# Shaping a nanobody against SdhE

The target is the FAD assembly factor SdhE from Anaplasmataceae.

Target sequence: MNELLVKRKKLLYRSLHRGCKEMDIILGNFASHYIHLLSSEDIDKYETIVSTNDHQLYKYIIGQDPIPQYLDNSIMKNIISFNESLVRSKLLA

Starting nanobody, numbered sequentially along its chain: QLQLVESGGGLVQAGGSMRLSCAASRNISLDVLGWHRQAPGKQRELVAKIFFASTYYADSVKGRFTISRDNTKNTVYLQMNSLKVEDTAVYYCAASPPGTGETYWGQGTQVTVSS

The two are predicted to dock like this:
């Protein structure tokens, strides 16, 4: 449990401190709202996603490039859904 | 401000099935949604959670209960199979919108499992 707590804190920090404003917003908000709900298995999936280059990751999230198999998991689907809902929420505001 | 209304509770025999519904007064696609339960004299406990495609279940209900939702109806469900007498409780729907940490609760629906 302590190991998982430390991993969550590190991933939250990495999500909030990308080198790209779009990825700061997407991953920063996703992690801030949901990281404490992720199981250890889901945290491992999220870590793999967070370790991906921002330029490539952004293209996967917005659908410009197909998602490679090693990133094709439930957490990636959640991030895509979260971003779609965030964009829709802004349009409805 | 979010209103949650549970339905579908009642009396059921052990081994039976029941489906609870929770209707929300607004879009809940971004909320962390859950079912909790409280048996007489006990603390309220988490039964299941869902956000997007991710689900979590208490060990006591794994394999027997399924949480799901229909975003077009702003509704979250709890399918309960292989019910046991110890599942007897008031079941509460919960929703936690992103940002504030607030949790909104329904009024609860009674589930009674008879032997």
């Amino acid at each position: 449990m302590n190991e998982l707590l430390v991993k969550r804190k590190k991933l939250l920090y990495r999500s909030l401190h990308r080198g790209c404003k779009e990825m700061d917003i997407i991953l920063g908000n996703f992690a801030s709202h949901y990281i404490h709900l992720l199981s250890s298995e889901d945290i491992d999936k999220y870590e793999t996603i967070v370790s991906t280059n921002d330029h490539q990751l952004y293209k996967y999230i917005i659908g410009q490039d197909p998602i490679p198999q090693y990133l094709d998991n439930s957490i990636m689907k959640n991030i895509i859904s979260f971003n779609e809902s965030l964009v829709r929420s802004k349009l409805l505001a | 401000q979010l209103q949650l209304v549970e339905s579908g509770g009642g009396l059921v025999q052990a081994g039976g099935s029941m489906r609870l519904s929770c209707a929300a007064s607004r879009n809940i696609s971004l909320d962390v949604l859950g079912w909790h339960r409280q048996a007489p004299g006990k603390q309220r406990e988490l039964v299941a959670k869902i956000f997007f495609a991710s689900t979590y279940y208490a060990d006591s209900v794994k394999g027997r209960f399924t949480i799901s939702r229909d975003n077009t109806k702003n509704t979250v469900y709890l399918q309960m199979n292989s019910l046991k007498v110890e599942d007897t409780a008031v079941y509460y729907c919960a929703a936690s919108p992103p940002g504030t940490g607030e949790t909104y609760w329904g009024q609860g629906t009674q589930v009674t499992v008879s032997s």

All structures and binding outcomes here are computed predictions, not laboratory measurements.

## The binder's CDR loops

Mutant 1. The starting nanobody is the baseline, and its contacts are unknown because it cannot be placed reliably on SdhE. What happens with Leu30→His in CDR1 and Gly99→Leu in CDR3?

Result: The mutant is expected to be a weaker binder. Its placement is also uncertain, so no contact explains the loss.

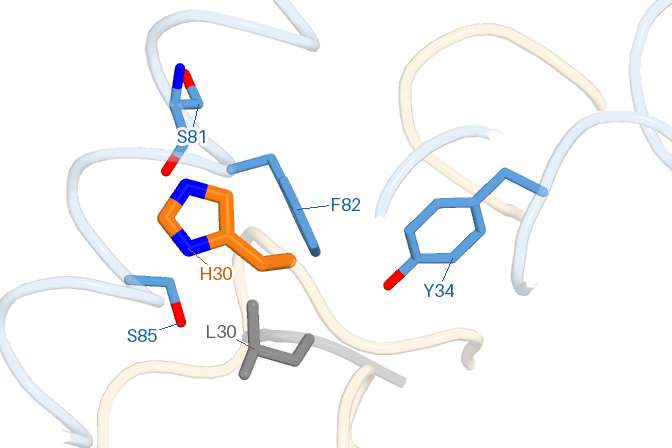
Leu30→His near target Tyr34, Phe82 and Ser85, with the old side chain gray, the new one orange and target residues blue. The close-ups each come from a single predicted structure, whose polar contacts are dashed; a bond that most other predictions lack is treated as absent in the text.

Mutant 2. What if CDR2 gives up its neighbouring rings through Phe51→Leu and Phe52→Ile, while CDR3 acquires one through Gly99→Phe?

Result: A weaker binder is expected, with no dependable pose. The effect of the smaller CDR2 side chains cannot be separated from that of the bulkier CDR3.

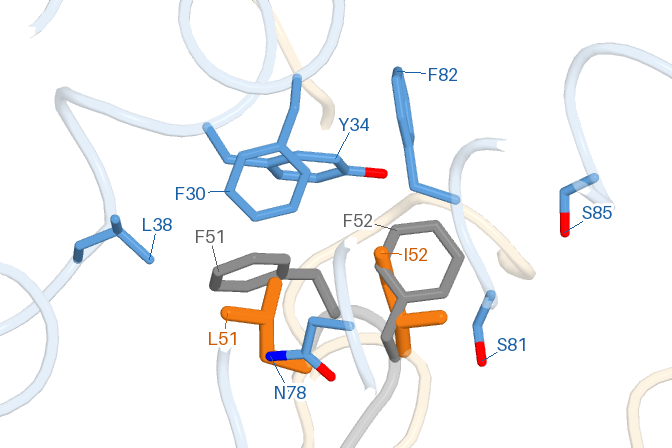
Phe51→Leu and Phe52→Ile with target Phe30, Tyr34, Asn78 and Phe82.

Mutant 3. How do Phe51→Leu and Phe52→Ile fare alongside Ser54→Ala, which removes a CDR2 hydroxyl?

Result: This too is expected to bind more weakly. The replacements shared with mutant 2 may be responsible, but there is no trustworthy pose to show how.

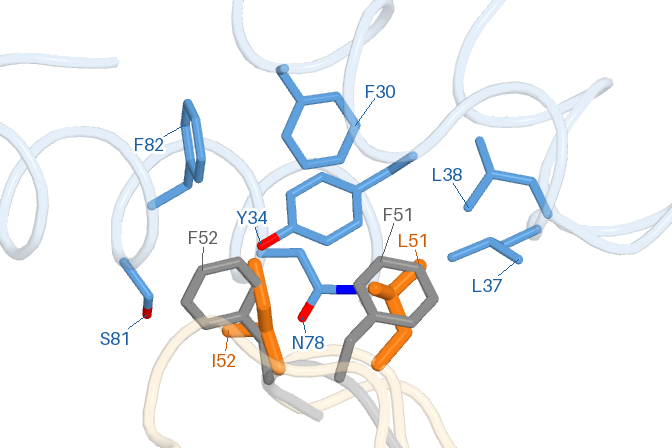
Phe51→Leu and Phe52→Ile with target Tyr34, Leu37, Leu38 and Phe82.

Mutant 4. Leu30→Val shortens one hydrophobic CDR1 side chain, and Val32→Leu lengthens another. Does moving this bulk matter?

Result: The exchange is expected to give a weaker binder. Composition is unchanged, suggesting that the location of the bulk matters, though the contacts remain unresolved.

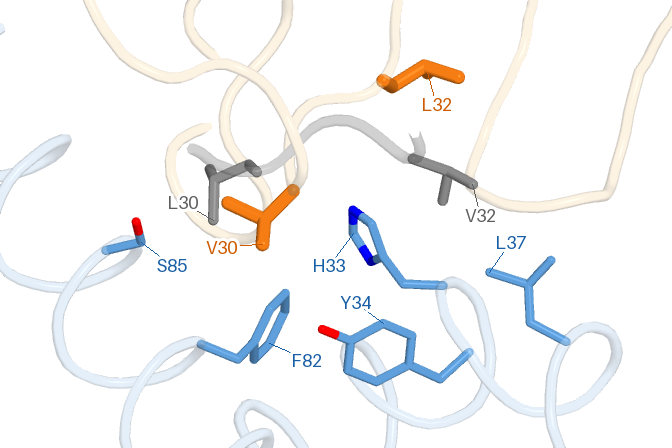
Leu30→Val and Val32→Leu near target His33, Tyr34 and Phe82.

Mutant 5. What does Phe51→His, a smaller and more polar ring in CDR2, do alone?

Result: It is expected to make a weaker binder. Position 51 may prefer a nonpolar side chain, an inference made without a settled pose.

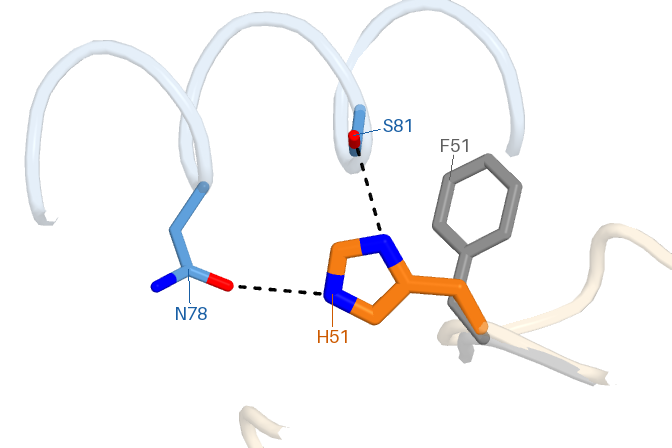
Phe51→His near target Asn78 and Ser81, with the old binder overlaid on the new pose.

Mutant 6. Lys49→Tyr and Phe52→Gln remove a charge and relocate an aromatic ring in CDR2, while Gly99→Ser adds a hydroxyl to CDR3. What follows?

Result: The prediction is a weaker binder. With its position on SdhE unclear, no single replacement can be blamed.

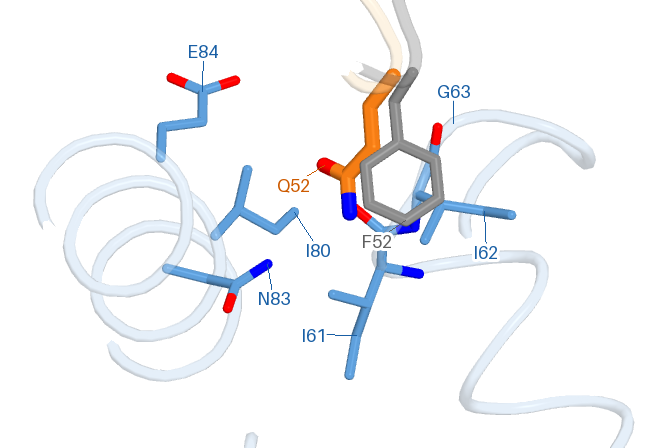
Phe52→Gln near target Ile61, Ile62 and Ile80, with the old binder overlaid on the new pose.

Mutant 7. Pro97→Val lifts a backbone constraint in CDR3. How does the design respond?

Result: It is expected to bind about as well as the baseline and still lacks a reliable pose. The replacement is not kept.

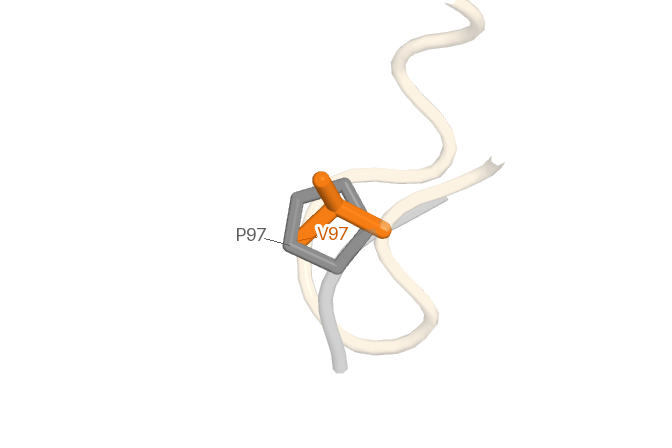
Pro97→Val, with no target residue near enough to draw.

Mutant 8. What comes of enlarging a side chain in each loop, with Leu30→Tyr, Ser54→Glu and Gly99→Leu?

Result: A weaker binder is expected, for reasons the uncertain structure cannot reveal. The starting nanobody remains the baseline.

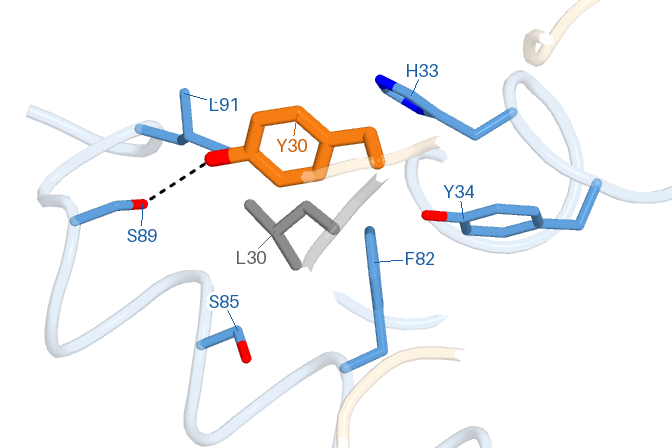
Leu30→Tyr with target Tyr34, Phe82 and Ser85.

Mutant 9. Suppose Gly99→Leu comes with two beta-branched residues, Ala53→Val in CDR2 and Ser96→Thr in CDR3. Which way does the prediction go?

Result: This mutant is expected to be a stronger binder and becomes the baseline, now with a credible pose. Val53 rests against target Ser74 and makes a backbone hydrogen bond to target Asn78. Leu99 meets target His33, while Thr96 has no consistent contact.

The added nonpolar surface may help seat both loops on the target's helices. No replacement earns the credit alone, and Gly99→Leu also appears in two losing mutants.

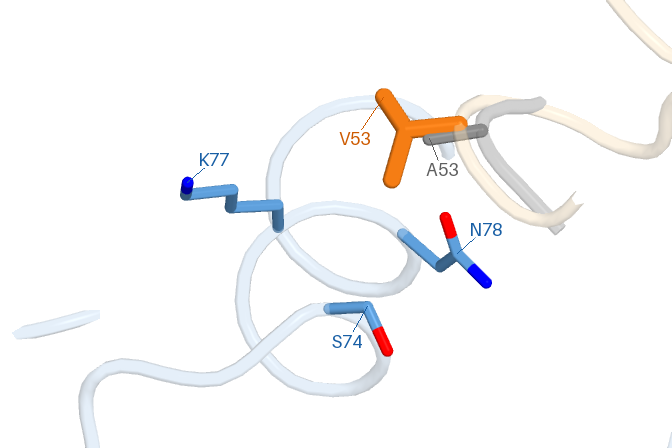
Ala53→Val beside target Ser74, Lys77 and Asn78.

## The surface around target Tyr34

Mutant 10. Binder Leu30 now lies against target Phe82 and forms a backbone hydrogen bond to target Tyr34. What does Leu30→His do by itself?

Result: It is expected to yield a weaker binder, and the pose becomes uncertain. With this version of CDR2, leucine may suit the Phe82 ring better than polar histidine does.

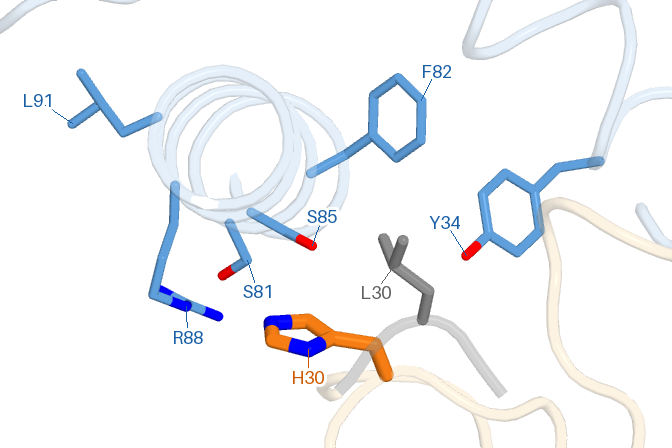
Leu30→His among target Tyr34, Phe82 and Ser85.

Mutant 11. Binder Phe51 sits on a hydrophobic patch formed by target Phe30, Tyr34 and Leu38. How does Phe51→Met fare?

Result: The mutant is expected to bind more weakly and has no clear placement. Methionine is hydrophobic but flexible, and this baseline may rely on the rigid ring.

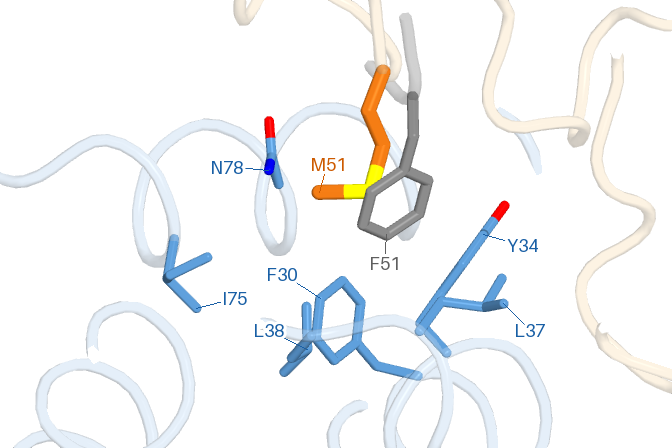
Phe51→Met with target Phe30, Tyr34 and Leu38.

Mutant 12. Phe51→Leu offers the same patch a branched side chain. Does it behave differently?

Result: Again a weaker binder is expected, without a firm pose. Hydrophobicity alone seems insufficient at position 51 in this baseline.

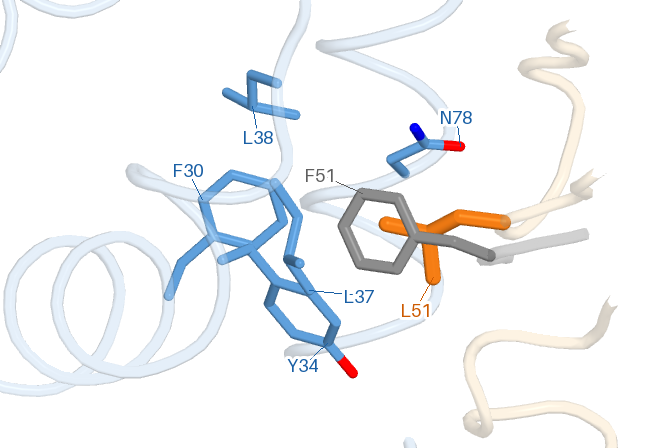
Phe51→Leu with target Phe30, Tyr34 and Leu38.

Mutant 13. Binder Phe52 touches target Tyr34, Asn78, Ser81 and Phe82, sharing Tyr34 with binder Leu30 and Phe51. What happens with Leu30→Gln, Phe51→Ile and Phe52→Asn together?

Result: A far weaker binder is expected, and it cannot be placed with confidence. Polar amides probably make poor partners for this largely aromatic surface, although the loss of the Phe51 ring may contribute too.

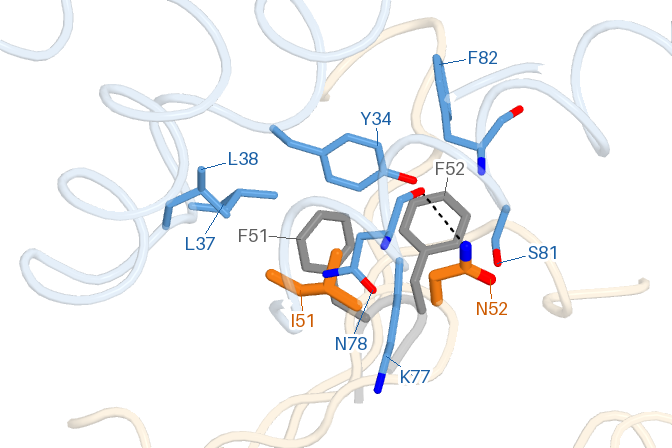
Phe51→Ile and Phe52→Asn near target Tyr34, Leu38, Asn78 and Phe82.

Mutant 14. In CDR3, Pro98 leans on target His33 and Tyr34, and Leu99 on the same histidine. What do Pro98→Ala and Leu99→His bring?

Result: The pair is expected to make a weaker binder, with uncertain contacts. Alanine may loosen the loop, or the new histidine may cover target His33 less well than leucine.

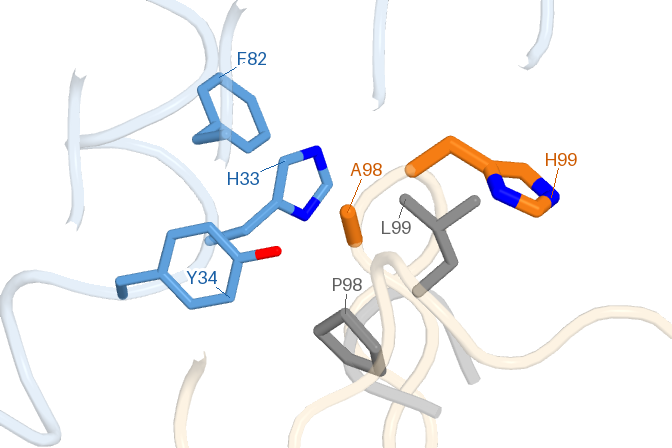
Pro98→Ala and Leu99→His near target His33, Tyr34 and Phe82.

Mutant 15. Binder Ser54 hydrogen-bonds to target Asn78, while Leu30 meets target Phe82 and Pro98 meets target His33 and Tyr34. What is the effect of Leu30→Tyr, Ser54→Gln and Pro98→Phe?

Result: This mutant is expected to be a much weaker binder, and its pose is unreliable. Every new side chain is larger, so crowding is plausible, as is losing serine's short-reach hydrogen bond.

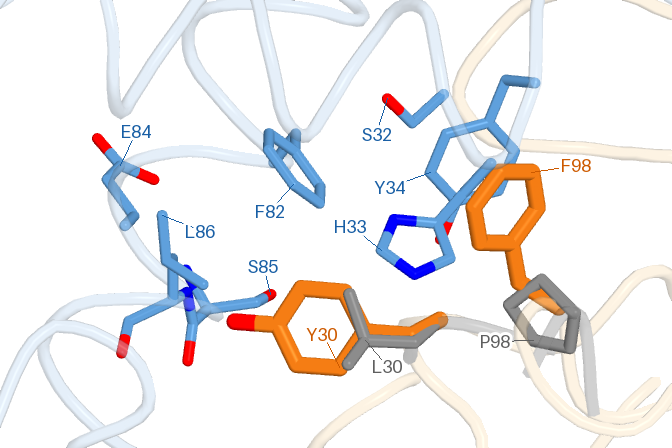
Leu30→Tyr and Pro98→Phe near target His33, Tyr34 and Phe82, with the mutant overlaid on the earlier design's pose.

Mutant 16. How about Leu30→Phe alone, placing a ring where leucine touches target Phe82?

Result: A weaker binder is expected, with no convincing pose, so mutant 9 stays the baseline. Aromatic rings pack well only in suitable geometries, and this one may be too bulky for the space.

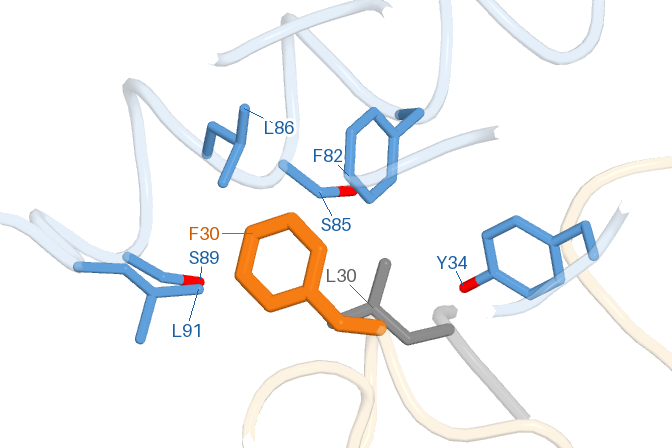
Leu30→Phe with target Tyr34, Phe82, Ser85 and Leu86.

## Along the target helix bearing Asn78

Mutant 17. Phe52→Leu puts a smaller, still nonpolar side chain where the ring meets target Tyr34, Asn78, Ser81 and Phe82. What is the outcome?

Result: The mutant is expected to be a stronger binder and is carried forward as the baseline. Leu52 keeps the contacts with target Tyr34, Asn78 and Phe82, leaves Ser81 and reaches target Phe30. Binder Val53 shifts its packing from target Ser74 to Asn78, and Leu99 picks up target Ser32.

Leucine may let CDR2 settle more snugly against the helices. The earlier losses with isoleucine, glutamine and asparagine here all involve other replacements, so they do not show that a ring is required.

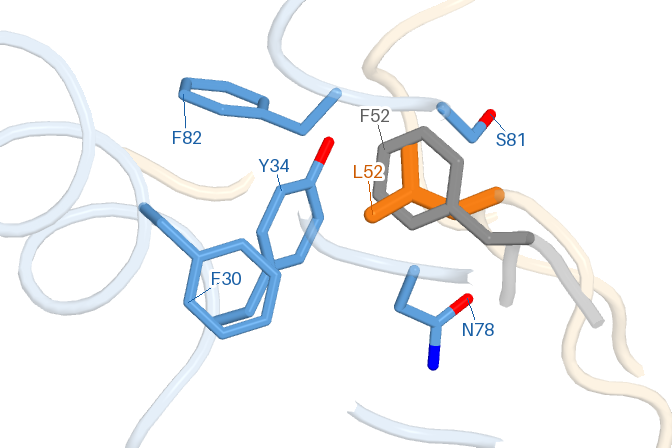
Phe52→Leu among target Phe30, Tyr34, Asn78, Ser81 and Phe82.

Mutant 18. Binder Leu30 still contacts target Tyr34 and Phe82, and Phe51 now lies against target Tyr34, Leu37 and Leu38. What do Leu30→His and Phe51→Met do together?

Result: Together they are expected to give a stronger binder, which becomes the baseline. His30 retains the backbone hydrogen bond to target Tyr34 and the contact with Phe82, and adds a hydrogen bond to target Ser85, which leucine's side chain cannot make. Met51 touches target Tyr34 and Leu38, drops Leu37 and gains a backbone hydrogen bond to target Asn78. Meanwhile, Leu52 parts from target Phe30, and Leu99 from target Ser32.

Each replacement is unfavorable alone in mutants 10 and 11, where position 52 is phenylalanine. The smaller Leu52 may allow the new hydrogen bonds, or the two replacements may depend on each other; these mutants cannot distinguish the explanations.

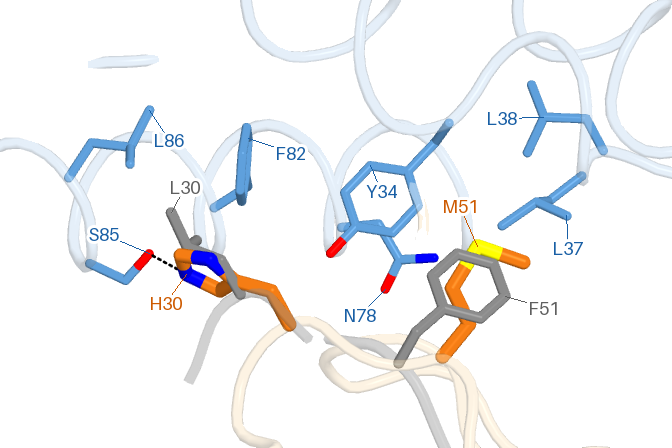
Leu30→His and Phe51→Met with target Tyr34, Leu38, Asn78, Phe82 and Ser85.

Mutant 19. Binder Val53 nestles against target Lys77 and Asn78, with a backbone hydrogen bond to the latter. What does the longer side chain of Val53→Met do?

Result: It is expected to make a weaker binder, so valine stays. Met53 keeps the backbone bond and the target Lys77 contact but packs against target Ser81 instead of Asn78. His30 gains packing with target Ser85, while Met51 loses its backbone bond to target Asn78. The extra length may nudge CDR2 out of position.

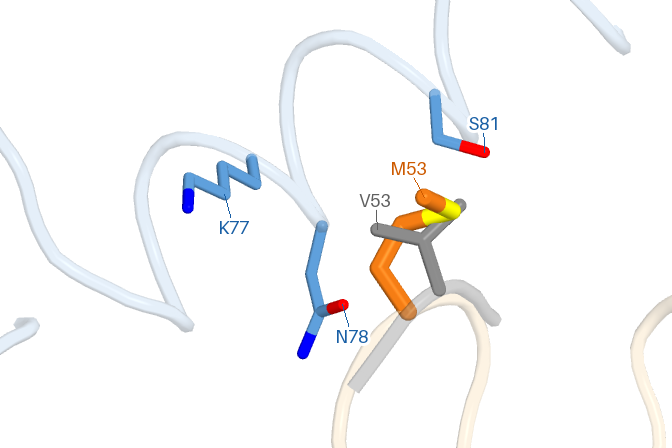
Val53→Met beside target Lys77, Asn78 and Ser81.

## The whole interface

Mutant 18 is the best design overall, carrying Leu30→His, Phe51→Met, Phe52→Leu, Ala53→Val, Ser96→Thr and Gly99→Leu. It is expected to be a far stronger binder than the starting nanobody, although its interface is predicted with only moderate confidence.

Final sequence: QLQLVESGGGLVQAGGSMRLSCAASRNISHDVLGWHRQAPGKQRELVAKIMLVSTYYADSVKGRFTISRDNTKNTVYLQMNSLKVEDTAVYYCAATPPLTGETYWGQGTQVTVSS

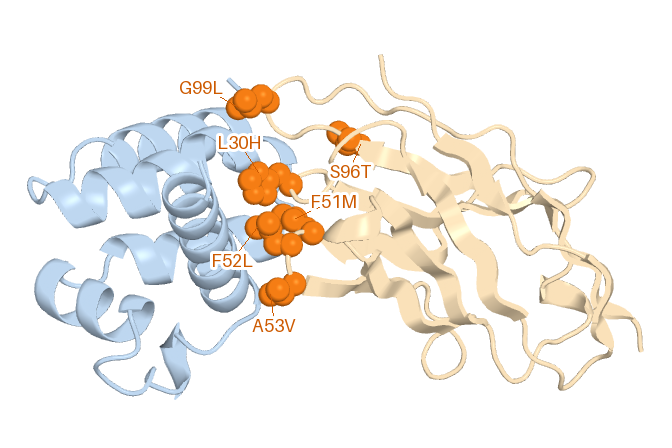
The final complex, with the target pale blue, the binder pale orange and side chains that differ from the start as orange spheres.

The predictions favor a binder that covers the aromatic surface at target Tyr34 and Phe82 while hydrogen-bonding to target Asn78. CDR2 carries much of this, with flexible, nonpolar methionine at 51, leucine at 52, compact valine at 53 and small, polar serine at 54. Positions 51, 53 and 54 make backbone hydrogen bonds to target Asn78, and Ser54 also bonds through its side chain to Asn78 and the backbone of target Ser74.

In CDR1, histidine at 30 combines ring packing with a hydrogen bond to target Ser85, but it is favored only in the company of Met51 and Leu52. In CDR3, nonpolar Pro98 and Leu99 cover target His33, though neither is tested alone.

The predictions disfavor phenylalanine at 30 and methionine at 53, along with combinations that put polar amides at 52, enlarge Ser54 or remove Pro98. They also caution against discarding a replacement after one test, since the preferred side chains at 30 and 51 depend on the residues around them.